# An antibody Fv against the omega subunit of RNA polymerase

## The starting pose

The starting design is an antibody Fv set against a largely helical patch on the omega subunit of DNA-directed RNA polymerase, from the Terrabacteria group.

Target: MLNPSVNDLVEIVGSKYTLIVLAAKRAREINLGAIPTVDMPNSNKAVSIATQEIYEGKITYTRIKE

Starting design: VH: QVQLVQSGAEVKKPGSSVKVSCKASGGSIDNQNVSWVRQAPGQGLEWMGWIYPGLGLPNYAQKFQGRVIITADESSNTAYMELNSLKSEDTAVYYCAKENFDEDDDEIGEDGAGFDIWGQGTMVTVSS VL: DIVLTQTPLSLPVSLGDQASISCRSSQSLVNSNGNTDLHWYLQKPGQSPKLLIYKVSNRYSGVPDRFSGSGSGTDFTLKISRVEAEDLGVYFCSQEDYYGYVTFGAGTKLELK

In silico complex, binder last:
């Protein structure tokens, strides 16, 4: 399991702003009880789990505006 | 609207370190995209790095990689920039600034819209 | 690194003149979503920079309409239709790249003749 850099995550999601939004929204879901989608969570902190999920390709975020 | 207030001026010797604080008011620093920018006397602006405190993952300009540490403390609503191994060339005013971005909760790929709120600046003088 | 080249470096004017400042990028600033993160700032002596124009042509809140931005790709222009005393200072362009790295132009000093 890797500890991804910001640049690695940006390559996956397309911009730092998308990274911020996606990670924050997913971290809120985990804090509200959503089950992490990674087999070996790298942390008990929701935002760290969310960035791992992004890096491992376990979550997606669909743009629904224009 | 968020306001940013920085720590006071510092005089440092070469080889030492400085840590400048940037306290937010009027909003939580956790949801602000904070950058550090410096300006040597009579010179232009030089970006050093950014942090989104909610992510906790800073990113640094290549020139400062290995010498700069950008952090944030949610409990004190404060971002920090630490610059190590100071040289006389590091004499500058150091600014924190937050990014103006027009986020829609449902939109992926939003871009930044520049630095809309700046701290007042912190003069750091490095002299023997 | 993306280099922003501003011209002129010094721009002497009389009040009421039109002023035009160029910012040229070493490579296209159009990002993958079609937007361009090119911004303009004014710094008055002893003050922090202030945002004027973001994303090429959008005026920030409270910025007078005598300021306008234009351009695309690698060539960008800031115009002031009628220079006022409060407009004097140093103008910077900036860009943000794919990874969020920011660079600034060297600045253009707008000053009285």
């Amino acid at each position: 399991m890797l500890n991804p850099s910001v640049n690695d995550l940006v390559e996956i999601v397309g911009s730092k702003y998308t990274l911020i939004v996606l990670a924050a929204k997913r971290a809120r879901e985990i804090n509200l009880g959503a089950i992490p989608t990674v087999d070996m969570p790298n942390s008990n902190k929701a935002v760290s789990i969310a960035t791992q999920e992004i890096y491992e390709g376990k979550i997606t975020y669909t743009r629904i505006k224009e | 609207q968020v306001q940013l207030v920085q720590s006071g001026a510092e005089v440092k010797k070469p080889g030492s370190s400085v840590k400048v604080s940037c306290k937010a008011s009027g909003g939580s620093i956790d949801n602000q995209n904070v950058s550090w920018v410096r300006q040597a006397p009579g010179q232009g602006l030089e970006w050093m790095g950014w942090i989104y405190p909610g992510l906790g993952l800073p990113n640094y300009a290549q020139k400062f990689q290995g010498r700069v540490i950008i952090t944030a403390d949610e409990s004190s609503n404060t971002a920090y920039m630490e610059l190590n191994s100071l040289k006389s060339e590091d004499t500058a005013v150091y600014y924190c600034a937050k990014e103006n971005f027009d986020e829609d909760d449902d939109e992926i790929g939003e871009d930044g819209a520049g630095f809309d709120i700046w701290g007042q600046g912190t003069m750091v003088t490095v002299s023997s | 690194d993306i280099v922003l080249t501003q011209t002129p470096l010094s721009l002497p004017v009389s009040l009421g003149d039109q002023a035009s400042i160029s910012c040229r990028s070493s490579q296209s600033l159009v990002n993958s979503n079609g937007n361009t993160d090119l911004h303009w700032y004014l710094q008055k002596p002893g003050q922090s920079p202030k945002l004027l124009i973001y994303k090429v042509s959008n005026r920030y809140s409270g910025v007078p309409d005598r300021f306008s931005g234009s351009g695309s790709g690698t060539d960008f222009t800031l115009k002031i239709s009628r220079v006022e005393a409060e407009d004097l200072g140093v103008y910077f362009c900036s860009q943000e790249d794919y990874y969020g790295y920011v660079t600034f132009g060297a600045g253009t000093k707008l000053e009285l003749k």

Every structure and binding effect described here is computed, not measured. Numbering runs sequentially along each chain rather than by an antibody scheme. Binder residues are marked heavy or light, and unmarked residues are the target's.

Heavy Glu99 and light Glu96 each form a salt bridge with Lys16 and a hydrogen bond to Tyr17, against which heavy Phe101 packs. In CDR-H2, heavy Trp50, Tyr52, Leu55 and Leu57 together cover Val6, Lys16, Leu19 and Ile20. Light Tyr98 and Tyr99 lie against Val10, the latter hydrogen bonding to Glu11, while heavy Asn59 and light Tyr101 hydrogen bond to Asn7.

## The acidic stretch of CDR-H3

Trial 1, heavy Glu107→Tyr, leaves computed binding about the same. The glutamate has no steady contact, and the tyrosine variant cannot be placed with confidence. The starting design remains the current lead.

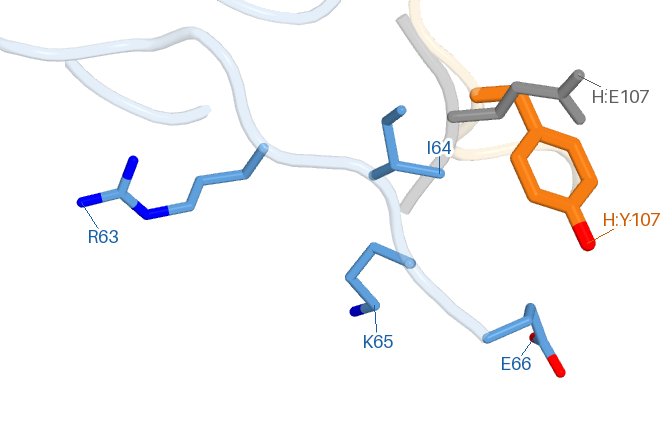
Heavy Glu107→Tyr with target Arg63 to Glu66; in the close-ups, old side chains are gray, new ones orange and target residues blue. Dashes in these pictures mark polar contacts in a single prediction; the text counts only contacts that most of the models share.

In trial 2, heavy Asp104→Gly makes no real difference to predicted affinity and is not kept. Neither residue holds a contact with the target.

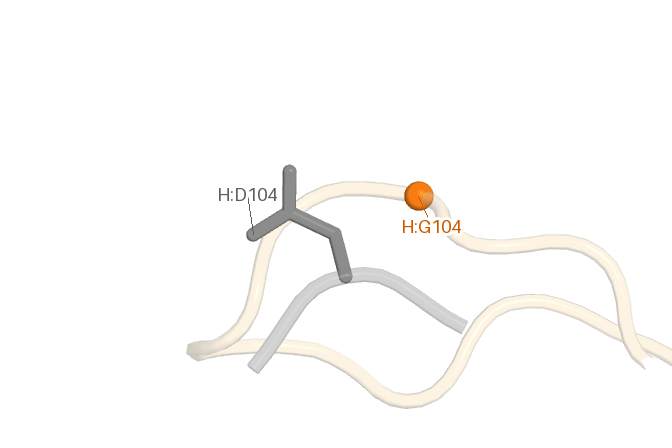
Heavy Asp104→Gly, with the old binder overlaid on the new pose and no target residue in range.

Heavy Glu103→Tyr, in trial 3, is predicted to improve binding and gives a new current lead. The glutamate only grazes Val21, whereas the tyrosine packs against Val21 and Ala24, and heavy Asp111 also settles against Tyr17. An aromatic ring probably suits this nonpolar helix face better than a carboxylate, which is costly to strip of water.

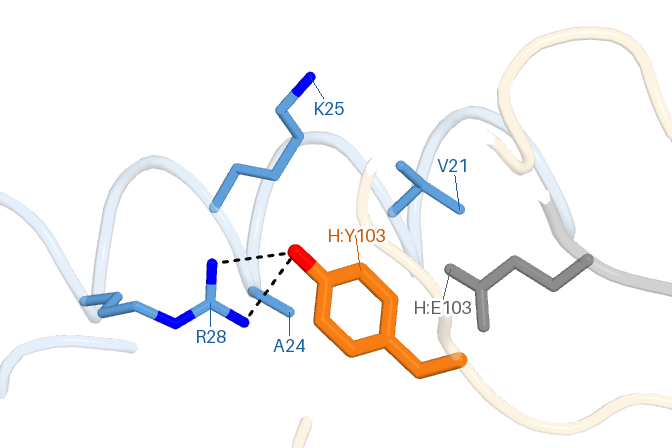
Heavy Glu103→Tyr with target Val21, Ala24, Lys25 and Arg28, the old binder overlaid on the new pose.

## Around Asn7 and Ile20

With heavy Asn59→Asp in trial 4, computed binding goes down, so the asparagine stays. Aspartate still touches Val6 but loses the hydrogen bond to Asn7, and a backbone hydrogen bond between light Tyr98 and Lys16 also disappears. The amide can both donate and accept, while the carboxylate only accepts, which may explain the loss.

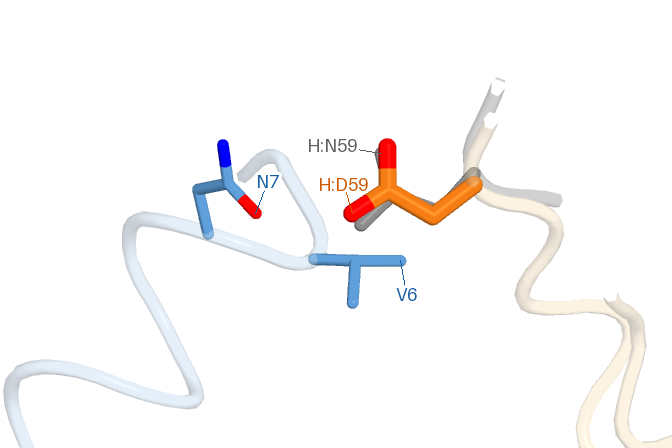
Heavy Asn59→Asp with target Val6 and Asn7.

Trial 5, heavy Asn33→Leu, outperforms the current lead in silico and replaces it. This CDR-H1 position goes from brushing Lys16, Tyr17 and Ile20 to packing against them. Leucine plausibly fills a space walled by the lysine's aliphatic stem, the ring and the isoleucine. The gain comes despite losing the heavy Asp111 packing and the light Tyr98 backbone bond.

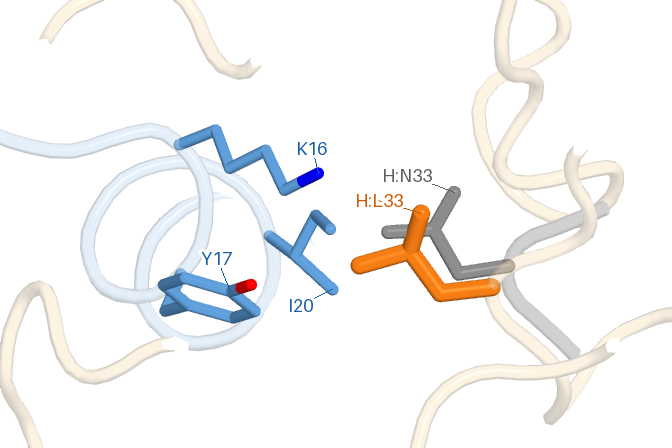
Heavy Asn33→Leu with target Lys16, Tyr17 and Ile20.

## CDR-H3 from base to tip

Trial 6 returns to heavy Glu107→Tyr, and predicted affinity holds level. A glancing contact with Tyr61 becomes one with Val21. Heavy Tyr103 gains a hydrogen bond and heavy Asp105 a salt bridge, both to Arg28, but with no evident benefit, and the mutation is dropped.

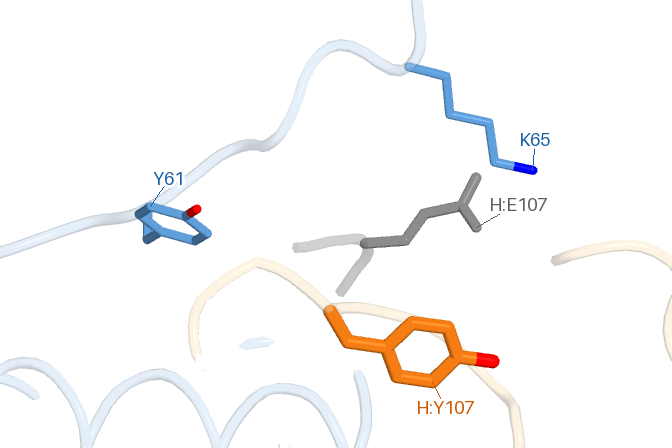
Heavy Glu107→Tyr with target Tyr61 and Lys65.

Predicted affinity is lower with heavy Glu99→Trp, in trial 7, and the glutamate is retained. Tryptophan packs against Lys16 and Tyr17 but gives up the salt bridge and hydrogen bond. Light Tyr98 gains a bond to the Val10 backbone, while light Glu96 stops packing on Tyr17 and heavy Asn59 on Val6. Bulk seems a poor substitute for charge pairing here.

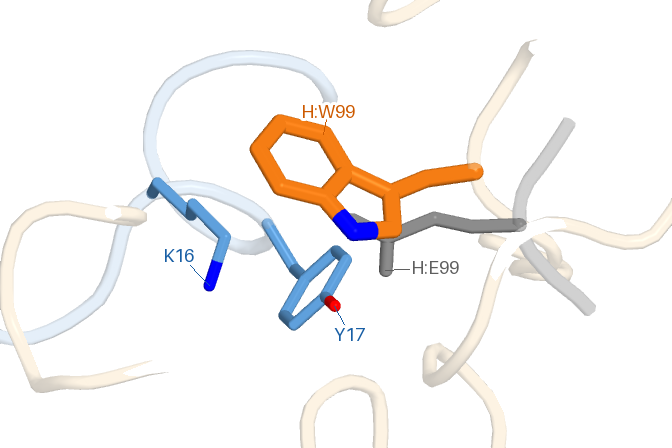
Heavy Glu99→Trp with target Lys16 and Tyr17.

Trial 8, heavy Glu99→Lys + light Tyr101→Phe, underperforms badly in silico and is rejected. There is no reliable pose to inspect. Chemically, the lysine would put a positive charge beside Lys16, and phenylalanine lacks the hydroxyl presumably bonding to Asn7. Either could hurt, and this trial cannot separate them.

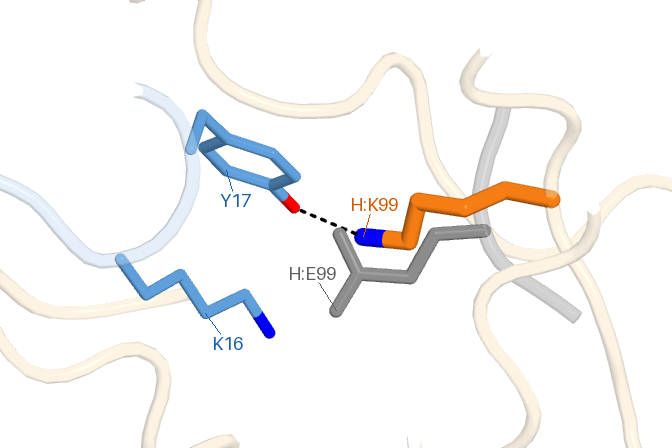
Heavy Glu99→Lys with target Lys16 and Tyr17.

Heavy Ile108→Thr, trial 9, barely shifts computed binding and is not adopted. Isoleucine packs against Thr18, Val21 and Tyr61, whereas threonine keeps no steady contact. The contacts do not explain why that loss costs so little.

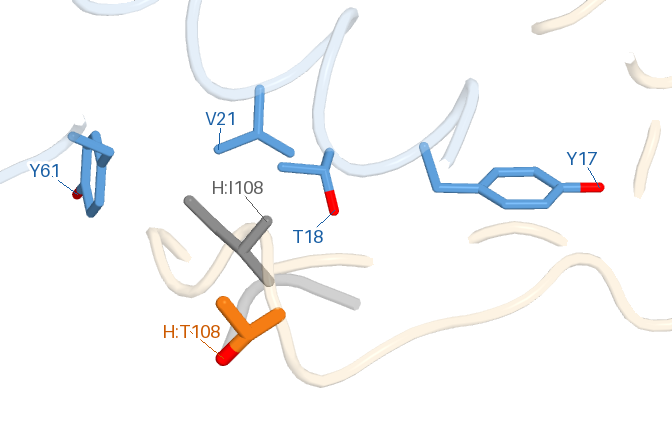
Heavy Ile108→Thr with target Tyr17, Thr18, Val21 and Tyr61.

In trial 10, heavy Gly109→Tyr performs on a par with the current lead in silico, so the glycine stays. Where glycine skims Ser15 and Thr18, tyrosine packs against Thr18, Val21 and Tyr61 and hydrogen bonds to Lys25. Perhaps the cost of ordering a flexible loop offsets these contacts.

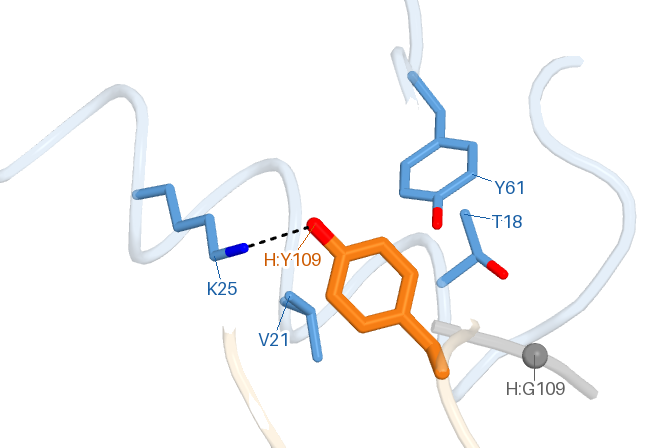
Heavy Gly109→Tyr with target Thr18, Val21, Lys25 and Tyr61.

## CDR-L3 and the surrounding loops

Trial 11 combines heavy Pro58→Thr + light Tyr98→Pro, and computed binding goes up sharply, making this the current lead. Heavy position 58 only grazes Val6, before and after. Light position 98 trades packing on Val10 and Gly14 for packing on Ser15, and regains the backbone hydrogen bond with Lys16. In CDR-H2, heavy Leu55 now reaches Ala24 and heavy Leu57 reaches Leu19, while heavy Asn59 leaves Val6.

The new proline may hold CDR-L3 in a shape suited to that backbone bond, and removing the old one may let CDR-H2 settle. Neither mutation is tested alone, so the credit belongs to the pair.

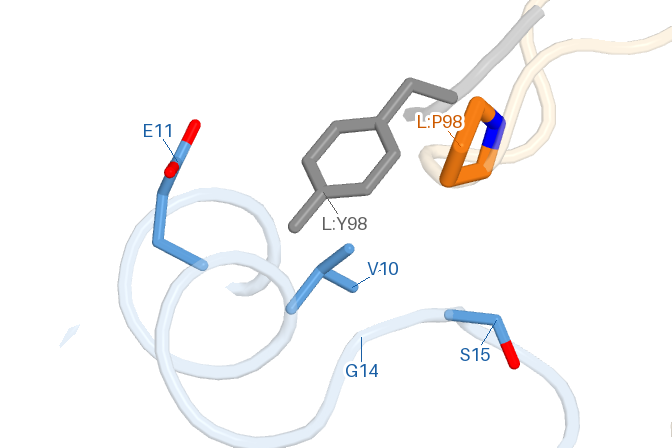
Light Tyr98→Pro with target Val10, Glu11, Gly14 and Ser15.

On this background, trial 12 tests heavy Glu107→Tyr, with predicted affinity essentially unchanged. A residue with no steady contact becomes one that merely brushes Val21, and it is not kept.

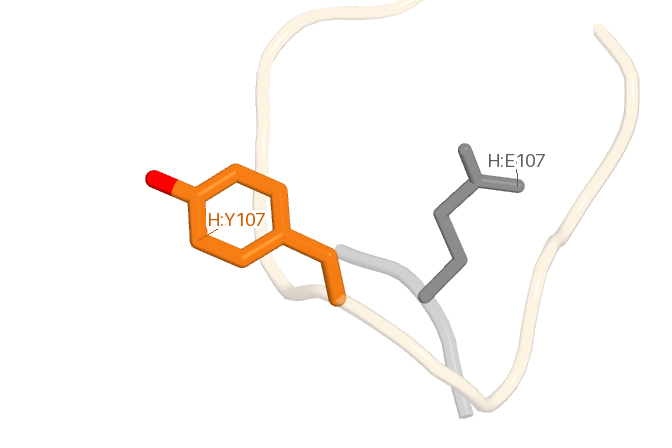
Heavy Glu107→Tyr, with no target residue near enough to draw.

Light Asp37→Leu, in trial 13, is predicted neither to improve nor to impair binding and is set aside. The CDR-L1 aspartate has no stable contact, and leucine just reaches Tyr17. Heavy Asp111 gains packing on Tyr17 as heavy Phe101 loses it on Ile20.

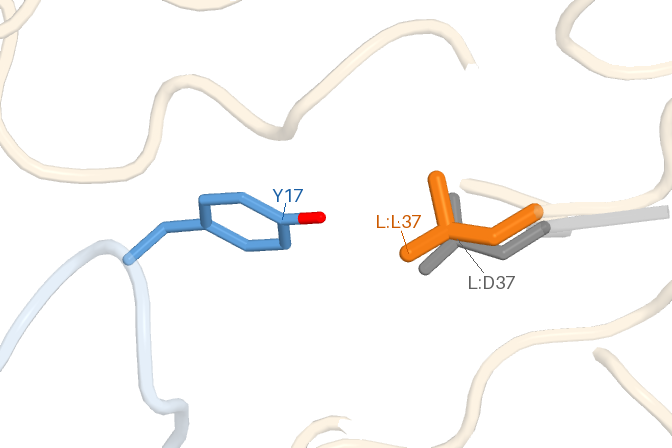
Light Asp37→Leu with target Tyr17.

## The rim of CDR-H3

For heavy Asp105→Glu + heavy Glu107→Tyr, trial 14, computed binding stays flat and the current lead stands. Aspartate only skims Lys25, but the longer glutamate packs against Lys25 and Arg28 and forms a salt bridge with the arginine. The tyrosine again grazes Val21. As in trial 6, pairing with Arg28 brings no clear gain, possibly because water competes for it.

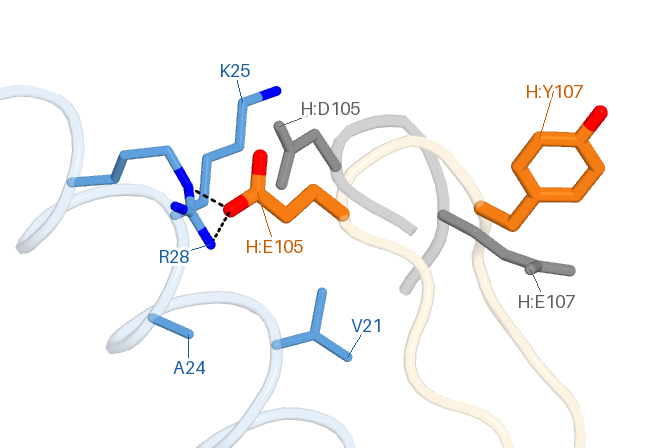
Heavy Asp105→Glu + heavy Glu107→Tyr with target Val21, Ala24, Lys25 and Arg28.

Trial 15, heavy Thr58→Ser + heavy Asp111→Asn, matches the current lead in silico without displacing it. The positions keep their faint contacts with Val6 and Tyr17, respectively, suggesting that neither the methyl group nor the charge is essential.

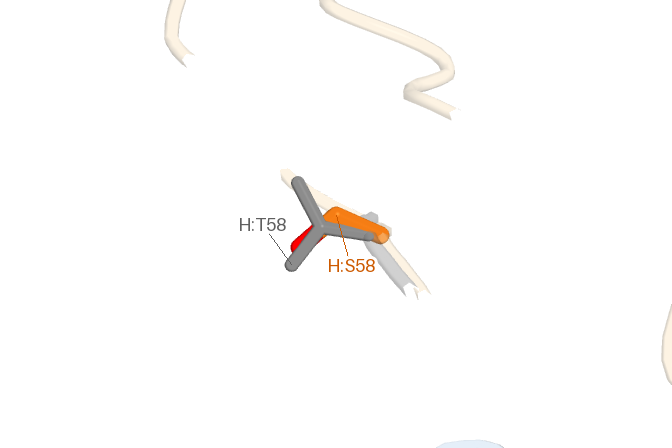
Heavy Thr58→Ser, with no target residue in range.

Predicted affinity hardly moves with heavy Gly109→Ser in trial 16, which is not carried forward. Glycine lightly touches Tyr17, Thr18, Val21 and Arg63, and serine only Tyr17 and Thr18. Like the earlier tyrosine, it points to a permissive position.

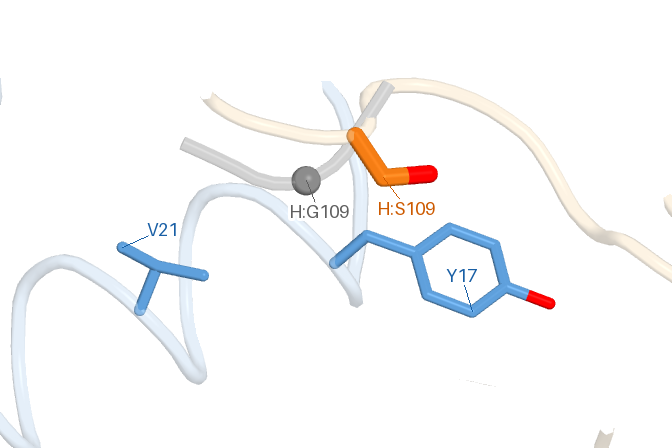
Heavy Gly109→Ser with target Tyr17 and Val21.

## Beside Val47 and Lys16

Trial 17, heavy Gly54→Asp, has no appreciable effect on computed binding, and the glycine remains. Both residues sit at the fringe of Val47, where the added charge finds no partner.

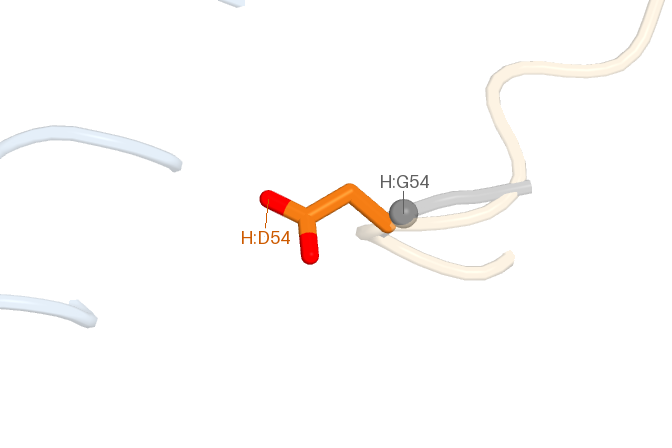
Heavy Gly54→Asp, with no target residue close enough to show.

Heavy Leu55→Phe + light Gly100→His, in trial 18, is predicted to impair binding severely and is discarded. Phenylalanine keeps the leucine's contacts with Ile20, Ala23 and Val47 but loses Ala24. Where glycine only grazes Lys16, histidine presses against Val10, Ser15, Lys16 and Tyr17 and hydrogen bonds to the Lys16 backbone. Heavy Tyr103 also gains packing on Ile20, and heavy Asp106 a salt bridge with Lys25. The added contacts do not explain the drop; either larger residue might strain the fit, but neither is isolated.

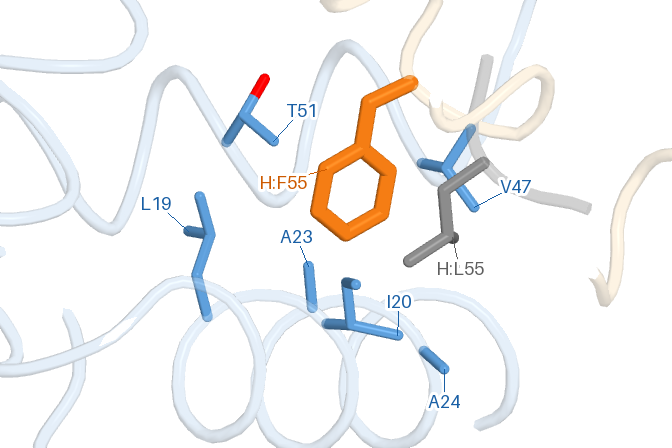
Heavy Leu55→Phe with target Leu19, Ile20, Ala23, Ala24, Val47 and Thr51.

## What the target wants

The best design comes from trial 11 and carries heavy Asn33→Leu + heavy Pro58→Thr + heavy Glu103→Tyr + light Tyr98→Pro. Its predicted affinity is far higher than the starting design's, though the modelled interface is only moderately certain.

Final design: VH: QVQLVQSGAEVKKPGSSVKVSCKASGGSIDNQLVSWVRQAPGQGLEWMGWIYPGLGLTNYAQKFQGRVIITADESSNTAYMELNSLKSEDTAVYYCAKENFDYDDDEIGEDGAGFDIWGQGTMVTVSS VL: DIVLTQTPLSLPVSLGDQASISCRSSQSLVNSNGNTDLHWYLQKPGQSPKLLIYKVSNRYSGVPDRFSGSGSGTDFTLKISRVEAEDLGVYFCSQEDPYGYVTFGAGTKLELK

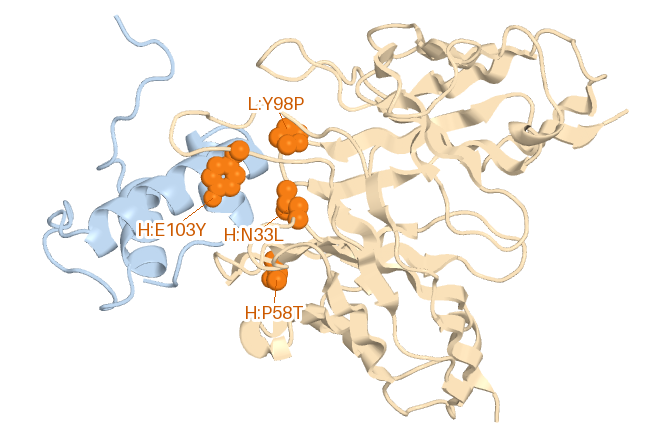
The final complex, with the target pale blue, the binder pale orange and side chains that differ from the start as orange spheres.

The predictions favor a polar center, with heavy Glu99 and light Glu96 pairing with Lys16 and hydrogen bonding to Tyr17. Beside it, the helix face of Ile20, Val21, Ala23 and Ala24 suits nonpolar packing: leucine at heavy 33 and tyrosine at heavy 103, alongside the original heavy Tyr52, Leu55 and Phe101. Heavy Trp50 and Leu57 cover Val6. Asn7 is met by the amide of heavy Asn59 and by light Tyr101, and Glu11 by light Tyr99. Proline at light 98, against Ser15, is favored in combination with threonine at heavy 58.

The predictions argue against tryptophan at heavy 99, lysine there together with phenylalanine at light 101, aspartate at heavy 59, and enlarging heavy 55 and light 100 together. The mutations tried from heavy 104 to 111 barely alter computed binding, even when they add contacts, so the predictions favor a close fit around Lys16, Tyr17 and the adjoining helix face over extra contacts at the rim.